Interviewer: What surface of the target does the binder cover?

Designer: A helical patch on an Hpt domain-containing protein from Sphingomonadales, where leucines lie among arginines and small polar residues. The binder is a nanobody. Every structure and binding effect here is inferred by computation, not observed.

Interviewer: The target sequence is: MALVRPSASSRRCAMQDVDQQRIAQLLTLLGEERLLALGEQFAAALRDLPTQPPAHIGEILHRLKGSAASLGFPGIAGHLAAAEIGDYQLPQLAGHADGIAPCLLAAIHEASRQR

The starting nanobody, numbered sequentially, is: QVQLVESGGGLVQAGGSLRLSCAASGRTFSISAMGWFRQAPGKEREIVGAILLNLDFPYYADSVRGRVTISRDYAQNTVYLQMNSLKPEDTAVYYCAAKASDNLEDFPSDGGYDYWGQGTQVTVSS

Structure prediction before any mutation:
Amino acid sequence: MALVRPSASSRRCAMQDVDQQRIAQLLTLLGEERLLALGEQFAAALRDLPTQPPAHIGEILHRLKGSAASLGFPGIAGHLAAAEIGDYQLPQLAGHADGIAPCLLAAIHEASRQR
Amino acid sequence: QVQLVESGGGLVQAGGSLRLSCAASGRTFSISAMGWFRQAPGKEREIVGAILLNLDFPYYADSVRGRVTISRDYAQNTVYLQMNSLKPEDTAVYYCAAKASDNLEDFPSDGGYDYWGQGTQVTVSS
């Protein structure tokens, strides 16, 4: 019995403010497979935010803010910064998780076309 | 301005293990990566491995792949290099380095790193 799942290419990037140059640099350094794996780790961490203990949430938000900027998602980094001071809701942050992989794939495809 | 101090070097038998430490102090908030380089006598300095701090992602050179692990202690601004299955060819001065620039094009090059420790000798005897 074969597993059937939608391919990542069937979803489209809806995010603004994806840092194409950063993602192209990461693609060169890490390759596609490892870059997508980092994206999936980051997406999972976003999904888990509403379930984190309140005592740990500030540290987690701060760490994820750095991760978001470094992975090429400065818009999400801004939302994480707002969440650190209570100006952005954790479920709304978690709602961005599903967009990470499609946006990385789109940026990877764009970087590959320019080569 | 960042200061880096290596420790943990020494003499070890082939097949043995060693753990190097690099403690960072000063303005460490601007560092994007920390890594380990080595220089054997008569050879050019080469990367051993490094960690992208904001992604917590380790990178390892092919010459040491499977034998080394980089880890960090966030509370003490310290990065560790665990080396296993050591060979005489691993004999070198090992340097800790820190990268201030977030440009990744020069990540594996020693020219991409802005701060350097004084080095610690690792000697692997047969």
């Amino acid at each position: 019995m074969a597993l059937v799942r939608p391919s990542a290419s069937s979803r489209r990037c809806a995010m603004q403010d994806v840092d194409q140059q950063r993602i192209a640099q990461l693609l060169t350094l890490l390759g596609e497979e490892r870059l997508l794996a980092l994206g999936e780790q980051f997406a999972a961490a976003l999904r888990d935010l509403p379930t984190q203990p309140p005592a740990h949430i500030g540290e987690i938000l701060h760490r994820l803010k750095g991760s978001a900027a470094s992975l090429g998602f400065p818009g999400i980094a801004g939302h994480l910064a707002a969440a650190e001071i209570g100006d952005y809701q954790l479920p709304q942050l978690a709602g961005h998780a599903d967009g990470i992989a499609p946006c990385l794939l789109a940026a990877i495809h764009e970087a590959s076309r320019q080569r | 301005q960042v200061q880096l101090v290596e420790s943990g070097g020494g003499l070890v038998q082939a097949g043995g293990s060693l753990r190097l430490s690099c403690a960072a102090s000063g303005r460490t908030f601007s560092i994007s990566a920390m890594g380990w380089f080595r220089q054997a006598p008569g050879k050019e300095r080469e990367i051993v491995g490094a960690i992208l701090l904001n992604l917590d992602f380790p990178y390892y050179a092919d010459s040491v792949r499977g034998r080394v692990t980089i880890s960090r202690d966030y509370a003490q601004n310290t990065v560790y290099l665990q080396m296993n299955s050591l060979k005489p060819e691993d004999t070198a001065v090992y340097y800790c380095a820190a990268k201030a620039s977030d440009n990744l094009e020069d990540f594996p090059s020693d020219g991409g790193y802005d701060y350097w420790g004084q080095g610690t000798q690792v000697t692997v005897s047969s």

What happens to binding if we go with L55→A?

Designer: Predicted binding gets much weaker. In CDR2 of the parent, our best design so far, L55 rests against the target's S67, S70 and L71. With alanine, no reliable bound arrangement emerges, probably because a methyl group cannot fill that space.

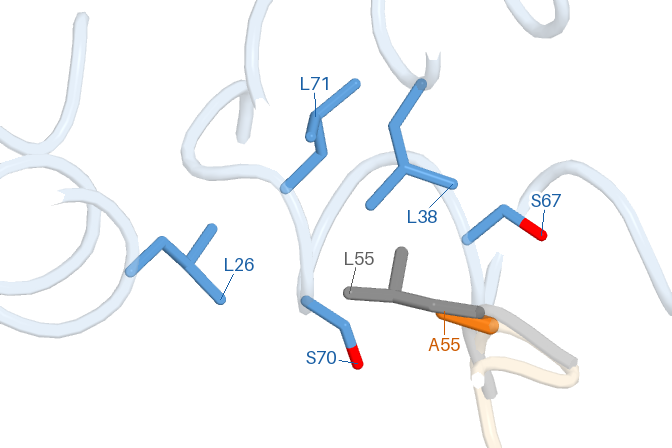
L55→A overlaid on the parent's pose near S67, S70 and L71, with the old side chain gray, the new one orange and target residues blue. Throughout, dashed lines are the polar contacts of just the one model drawn; a bond that most other predictions lack is treated as absent in the text.

Interviewer: If the binder carried L52→P/F107→I, would binding get stronger?

Designer: No, it is predicted to weaken sharply, with no dependable placement. The parent's F107, in CDR3, lies against target L29, which L52 in CDR2 only grazes. Proline may distort its loop, or isoleucine may fit poorly; this design can't separate them.

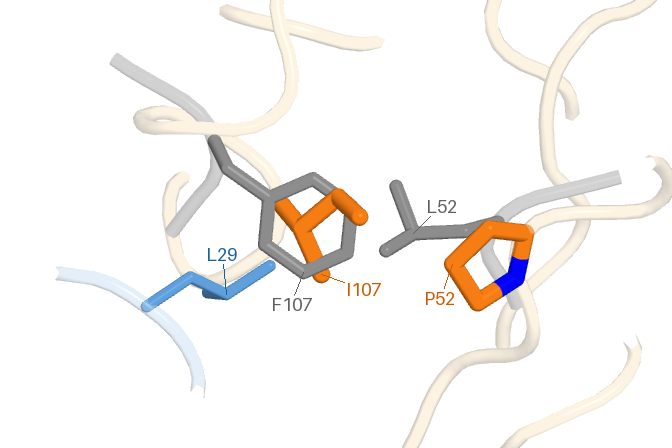
L52→P/F107→I beside target L29.

Interviewer: Tell me plainly whether F107→M helps or harms binding.

Designer: It helps in the prediction, and this becomes the parent. Methionine keeps the contact with target L29, and binder P108 joins it. Backbone hydrogen bonds form from binder L55 to Q41 and P58 to R34, while N54 loses G66 and N103 loses Q25. A flexible hydrophobic chain may let the loops settle more comfortably.

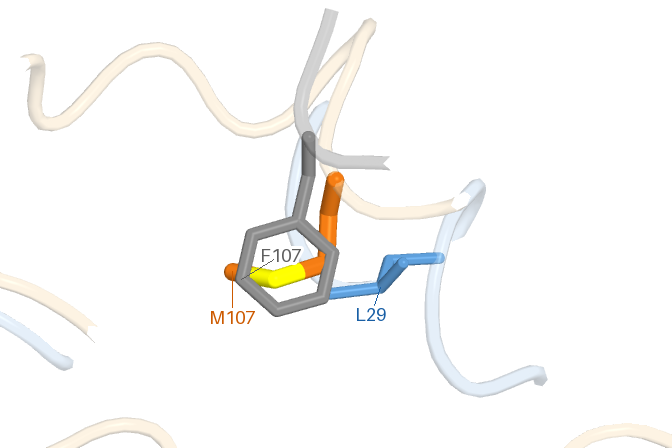
F107→M beside target L29.

Interviewer: Is it true that E105→G/M107→F would leave binding unaffected?

Designer: No, predicted binding drops. Position 105 only brushes target Q25 either way, and phenylalanine still meets L29. Binder N54 regains G66, but the L55 bond to Q41 and the P108 contact with L29 disappear. That partly undoes the previous changes, consistent with methionine fitting better, though glycine may also loosen CDR3.

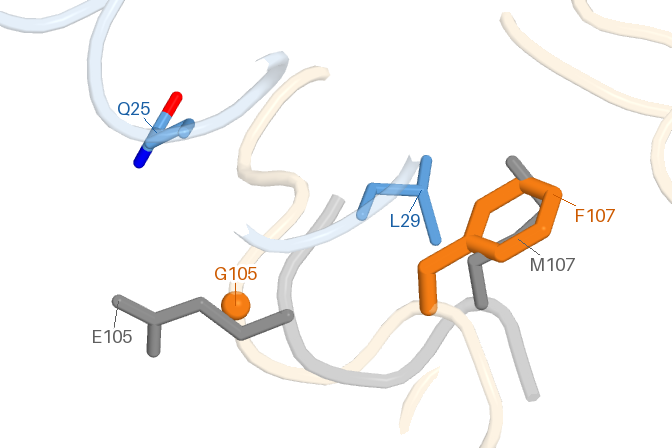
E105→G/M107→F near target Q25 and L29.

Interviewer: What happens with N54→D?

Designer: Modelled binding gets weaker. In CDR2, N54 hydrogen-bonds to target S70 and, through backbone, S67. Aspartate gives up those bonds, still touches S70, and forms a salt bridge with R22. Binder D56 also pairs with R63, but L55 loses L38 and Q41, and F57 loses R34. In this parent, the new charge pairs apparently don't repay those losses.

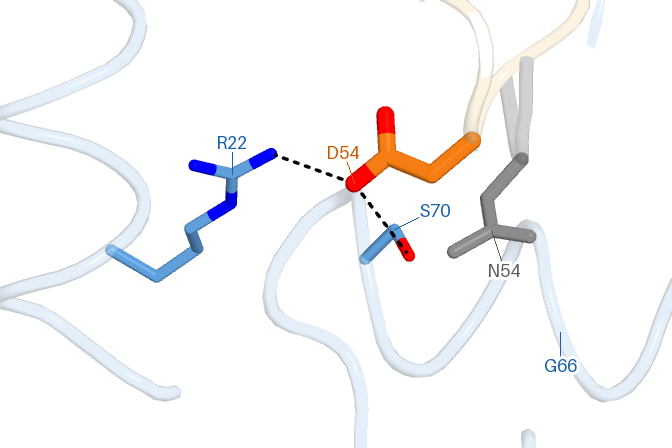
N54→D with target R22, G66 and S70.

Interviewer: Would L55→F/N103→G make binding stronger?

Designer: No, the prediction is far weaker, with no trustworthy complex. The parent's L55 nestles among target L38, S67, S70 and L71, where an aromatic ring may be too bulky. N103 has no lasting contact, but glycine could still unsettle CDR3.

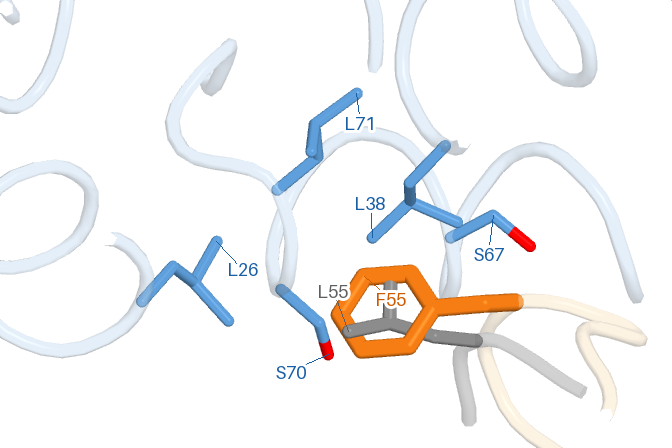
L55→F near target L38, S67, S70 and L71.

Interviewer: Plainly, does F57→Y/M107→L/P108→K help or harm?

Designer: It harms predicted binding. Tyrosine keeps CDR2's contacts with target L30, R34 and L38, and leucine keeps L29, but lysine scarcely reaches L29, where proline sat. The backbone bonds to Q41 and R34 also go. Reduced hydrophobic cover of L29 is one possible cause among these swaps.

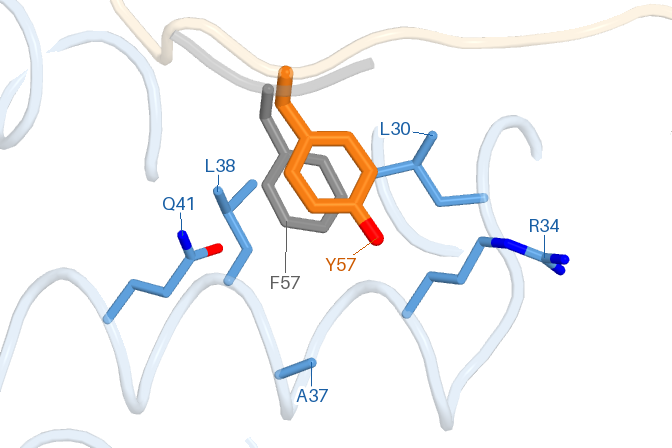
F57→Y with target L30, R34 and L38.

Interviewer: Would S32→E/N54→D/F57→E leave binding unaffected?

Designer: No, computed binding rises, and this is the new parent. In CDR1, S32 had no stable contact, whereas E32 forms a salt bridge with target R22. E57 bridges to R34 while still lying against L30 and L38, as phenylalanine did. D54 loses the S70 hydrogen bond, keeps the backbone bond to S67 and touches G66. Binder N103 and L104 gain hydrogen bonds to Q25, although the Q41 bond and P108's contact go.

Acids facing arginines plausibly explain the gain. But N54→D alone was unfavorable, so context matters, and no single swap can take the credit.

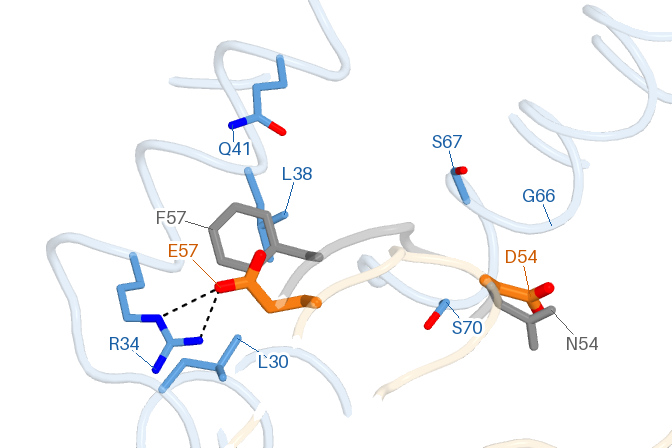
N54→D/F57→E near target L30, R34, L38, G66 and S67.

Interviewer: What happens if we go with D54→Y/P58→E?

Designer: Predicted binding gets much weaker. Tyrosine retains target G66 and the S67 backbone bond and adds S70, while position 58 keeps its backbone bond to R34. The contacts don't explain the drop. Losing proline's rigidity or crowding position 54 are only guesses.

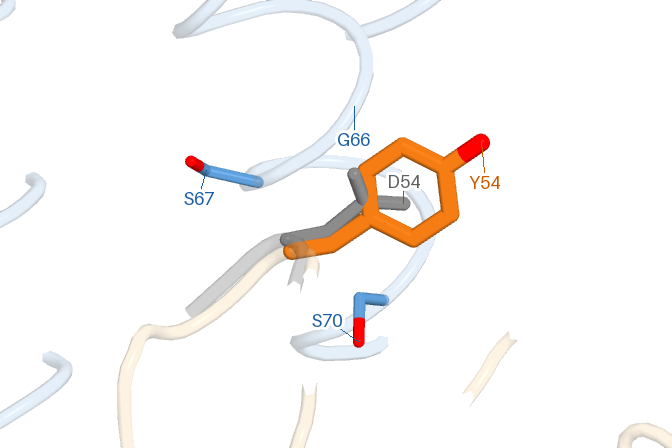
D54→Y with target G66, S67 and S70.

Interviewer: If the binder carried E32→Y/L104→Q, would it bind more strongly?

Designer: No, it is expected to bind far more weakly, and its position becomes uncertain. Tyrosine cannot replace E32's salt bridge to target R22. Glutamine puts a polar group where L104, in CDR3, lies against R22, Q25 and L26. Either could be costly.

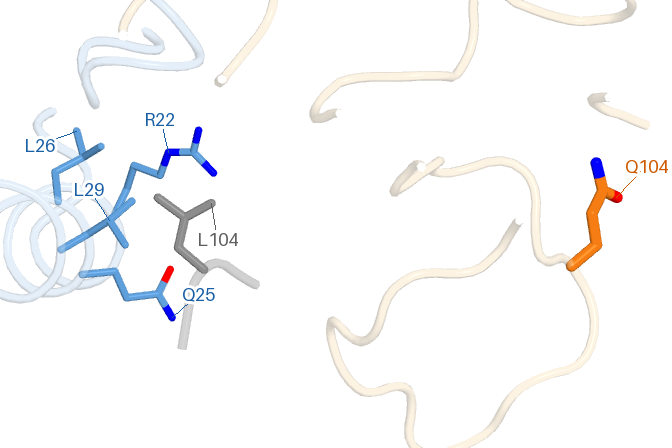
L104→Q overlaid on the parent's pose near target R22, Q25 and L26.

Interviewer: Does L104→E alone help or harm?

Designer: It harms predicted binding badly, leaving no convincing complex. An acid near target R22 might look attractive, but leucine also covers L26 and touches Q25. This spot seems to need a nonpolar side chain, since partly burying a charge means stripping away its water.

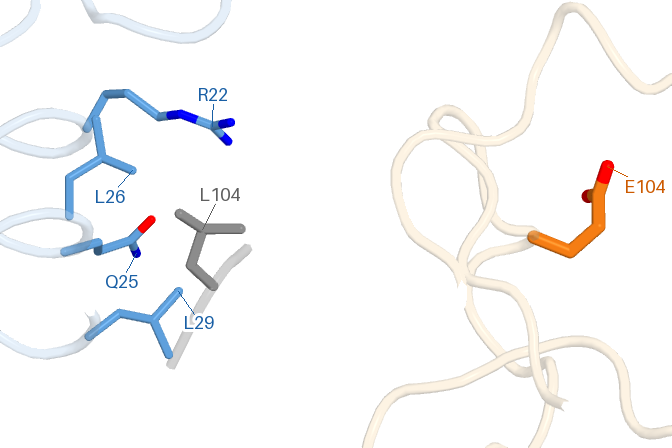
L104→E overlaid on the parent's pose near target R22, Q25 and L26.

Interviewer: Is it true that L55→I/E57→D/L104→F would make no difference?

Designer: No, modelled binding drops steeply, with no reliable docking. These conservative swaps all change shape. Isoleucine branches earlier where L55 meets target L26, S67, S70 and L71. Aspartate shortens the reach to R34, and phenylalanine adds bulk by R22, Q25 and L26. Their individual effects are unresolved.

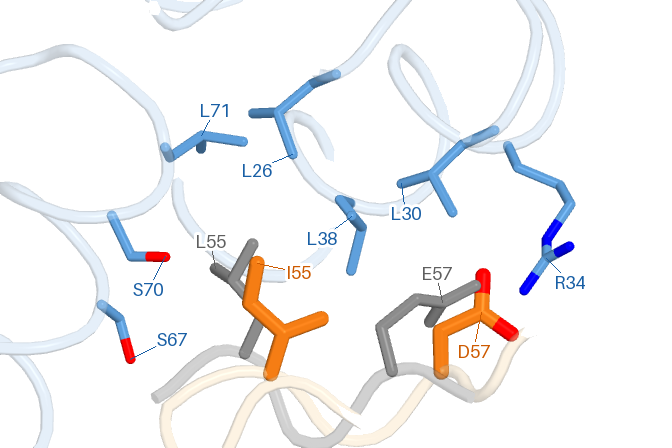
L55→I/E57→D overlaid on the parent's pose near target R34, L38, S67 and L71.

Interviewer: What happens with L55→A/Y59→V/N103→T?

Designer: Predicted binding gets far weaker, and no clear arrangement emerges. The swaps shorten Y59, which touches target L29, and replace N103, which hydrogen-bonds to Q25. L55→A alone was severely damaging in the starting design, so it may suffice here.

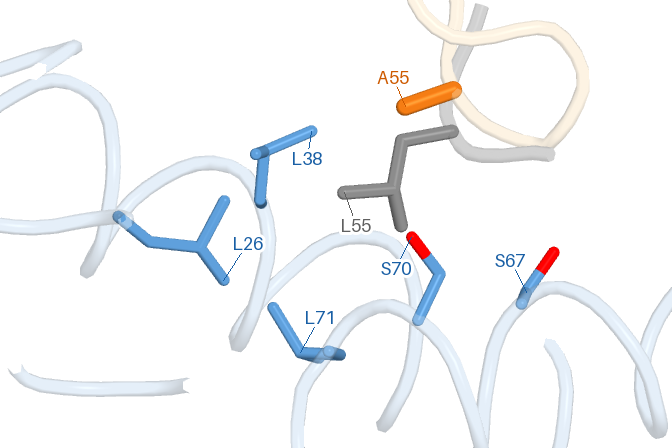
L55→A overlaid on the parent's pose near target L26, S67, S70 and L71.

Interviewer: Would L52→P/D54→S strengthen binding?

Designer: No, it weakens greatly in the prediction, without a credible placement. The parent's L52 only skims target L26 and L29, while D54 meets G66 and S67. Proline could bend the backbone leading into these CDR2 contacts, but serine may contribute too.

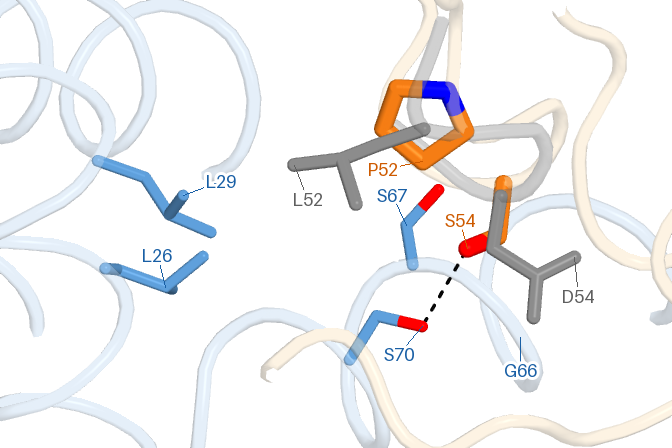
L52→P/D54→S overlaid on the parent's pose near target L26, L29, G66 and S67.

Interviewer: Tell me whether L53→W/E105→N helps or harms.

Designer: It helps predicted binding, so both swaps go into the parent. Position 53, in CDR2, makes no persistent target contact either way, and N105 touches Q25 as glutamate did. Binder L52 now sits firmly against L29, while L55 loses L26. The contacts offer little explanation; the effect may come indirectly through loop shape.

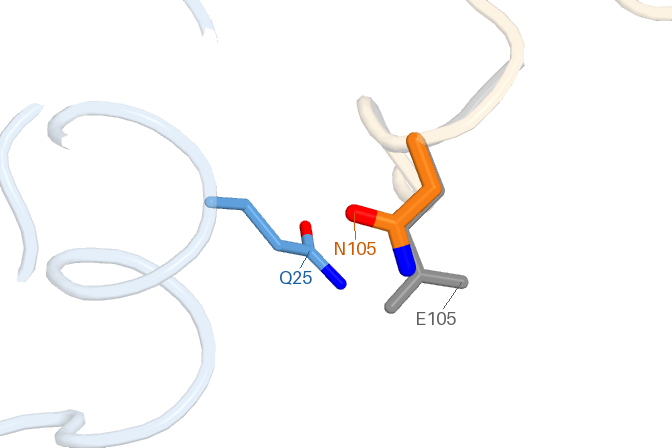
E105→N beside target Q25.

Interviewer: Would binding be unaffected by L52→P/L55→H?

Designer: No, computed binding falls sharply, and the binder sits differently. Proline still touches target L29, but histidine holds none of leucine's contacts with S67, S70 and L71. A polar ring probably suits that site poorly, though proline may also drive the shift.

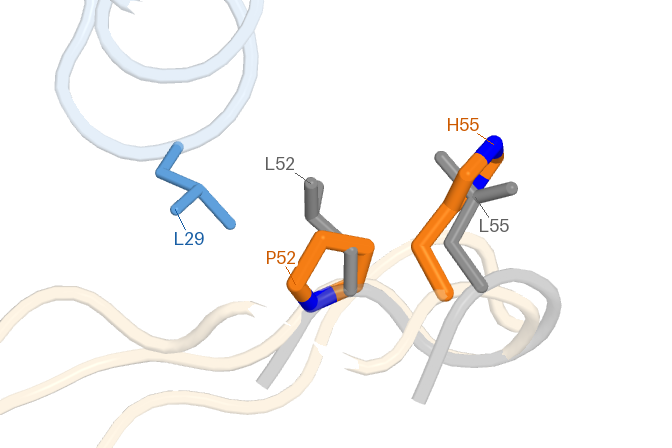
L52→P/L55→H near target L29, with the parent overlaid on the variant's pose.

Interviewer: What happens if we go with L55→I alone?

Designer: Predicted binding gets weaker. Isoleucine keeps target S67 and L71 but loses S70, and binder P58 loses its backbone bond to R34. With size and hydrophobicity nearly unchanged, leucine's shape appears to matter.

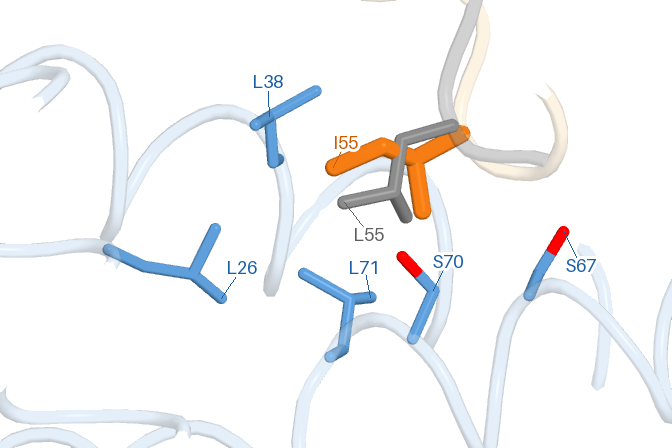
L55→I with target S67, S70 and L71.

Interviewer: Which design is best overall?

Designer: The one carrying S32→E/L53→W/N54→D/F57→E/E105→N/F107→M. It is predicted to bind far better than the start, with a confidently modelled interface.

Its sequence is: QVQLVESGGGLVQAGGSLRLSCAASGRTFSIEAMGWFRQAPGKEREIVGAILWDLDEPYYADSVRGRVTISRDYAQNTVYLQMNSLKPEDTAVYYCAAKASDNLNDMPSDGGYDYWGQGTQVTVSS

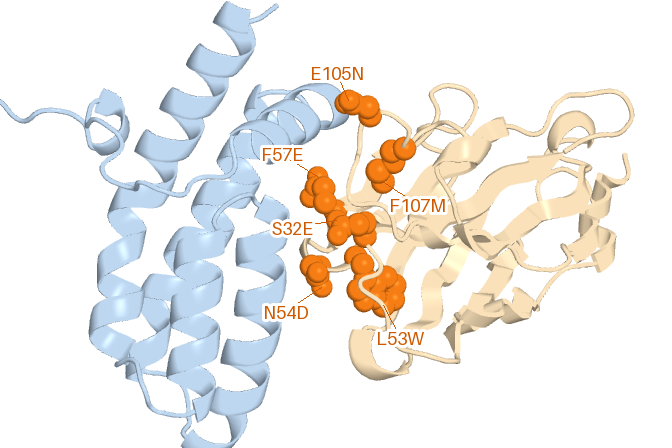
The final complex, with the target pale blue, the binder pale orange and side chains that differ from the start as orange spheres.

Interviewer: So what does this target want from a binder?

Designer: The predictions favor hydrophobic side chains of the right shape, flanked by acids. That means leucine at binder 55 against target S67, S70 and L71, leucine at 104 against R22, Q25 and L26, and methionine at 107 over L29, alongside L52 and Y59. Binder E32 and E57 pair with target R22 and R34, and were favored together with D54, which sits by G66 and S67. Hydrogen bonds from binder P58 to R34, D102 to R22 and N103 to Q25 round out the interface. W53 and N105 were favored as a pair, for unclear reasons.

The predictions argue against shrinking or reshaping L55, putting an acid at 104, or assuming that any new salt bridge pays. Proline at 52 and the D54→Y/P58→E pair also look risky, though those swaps never appear alone.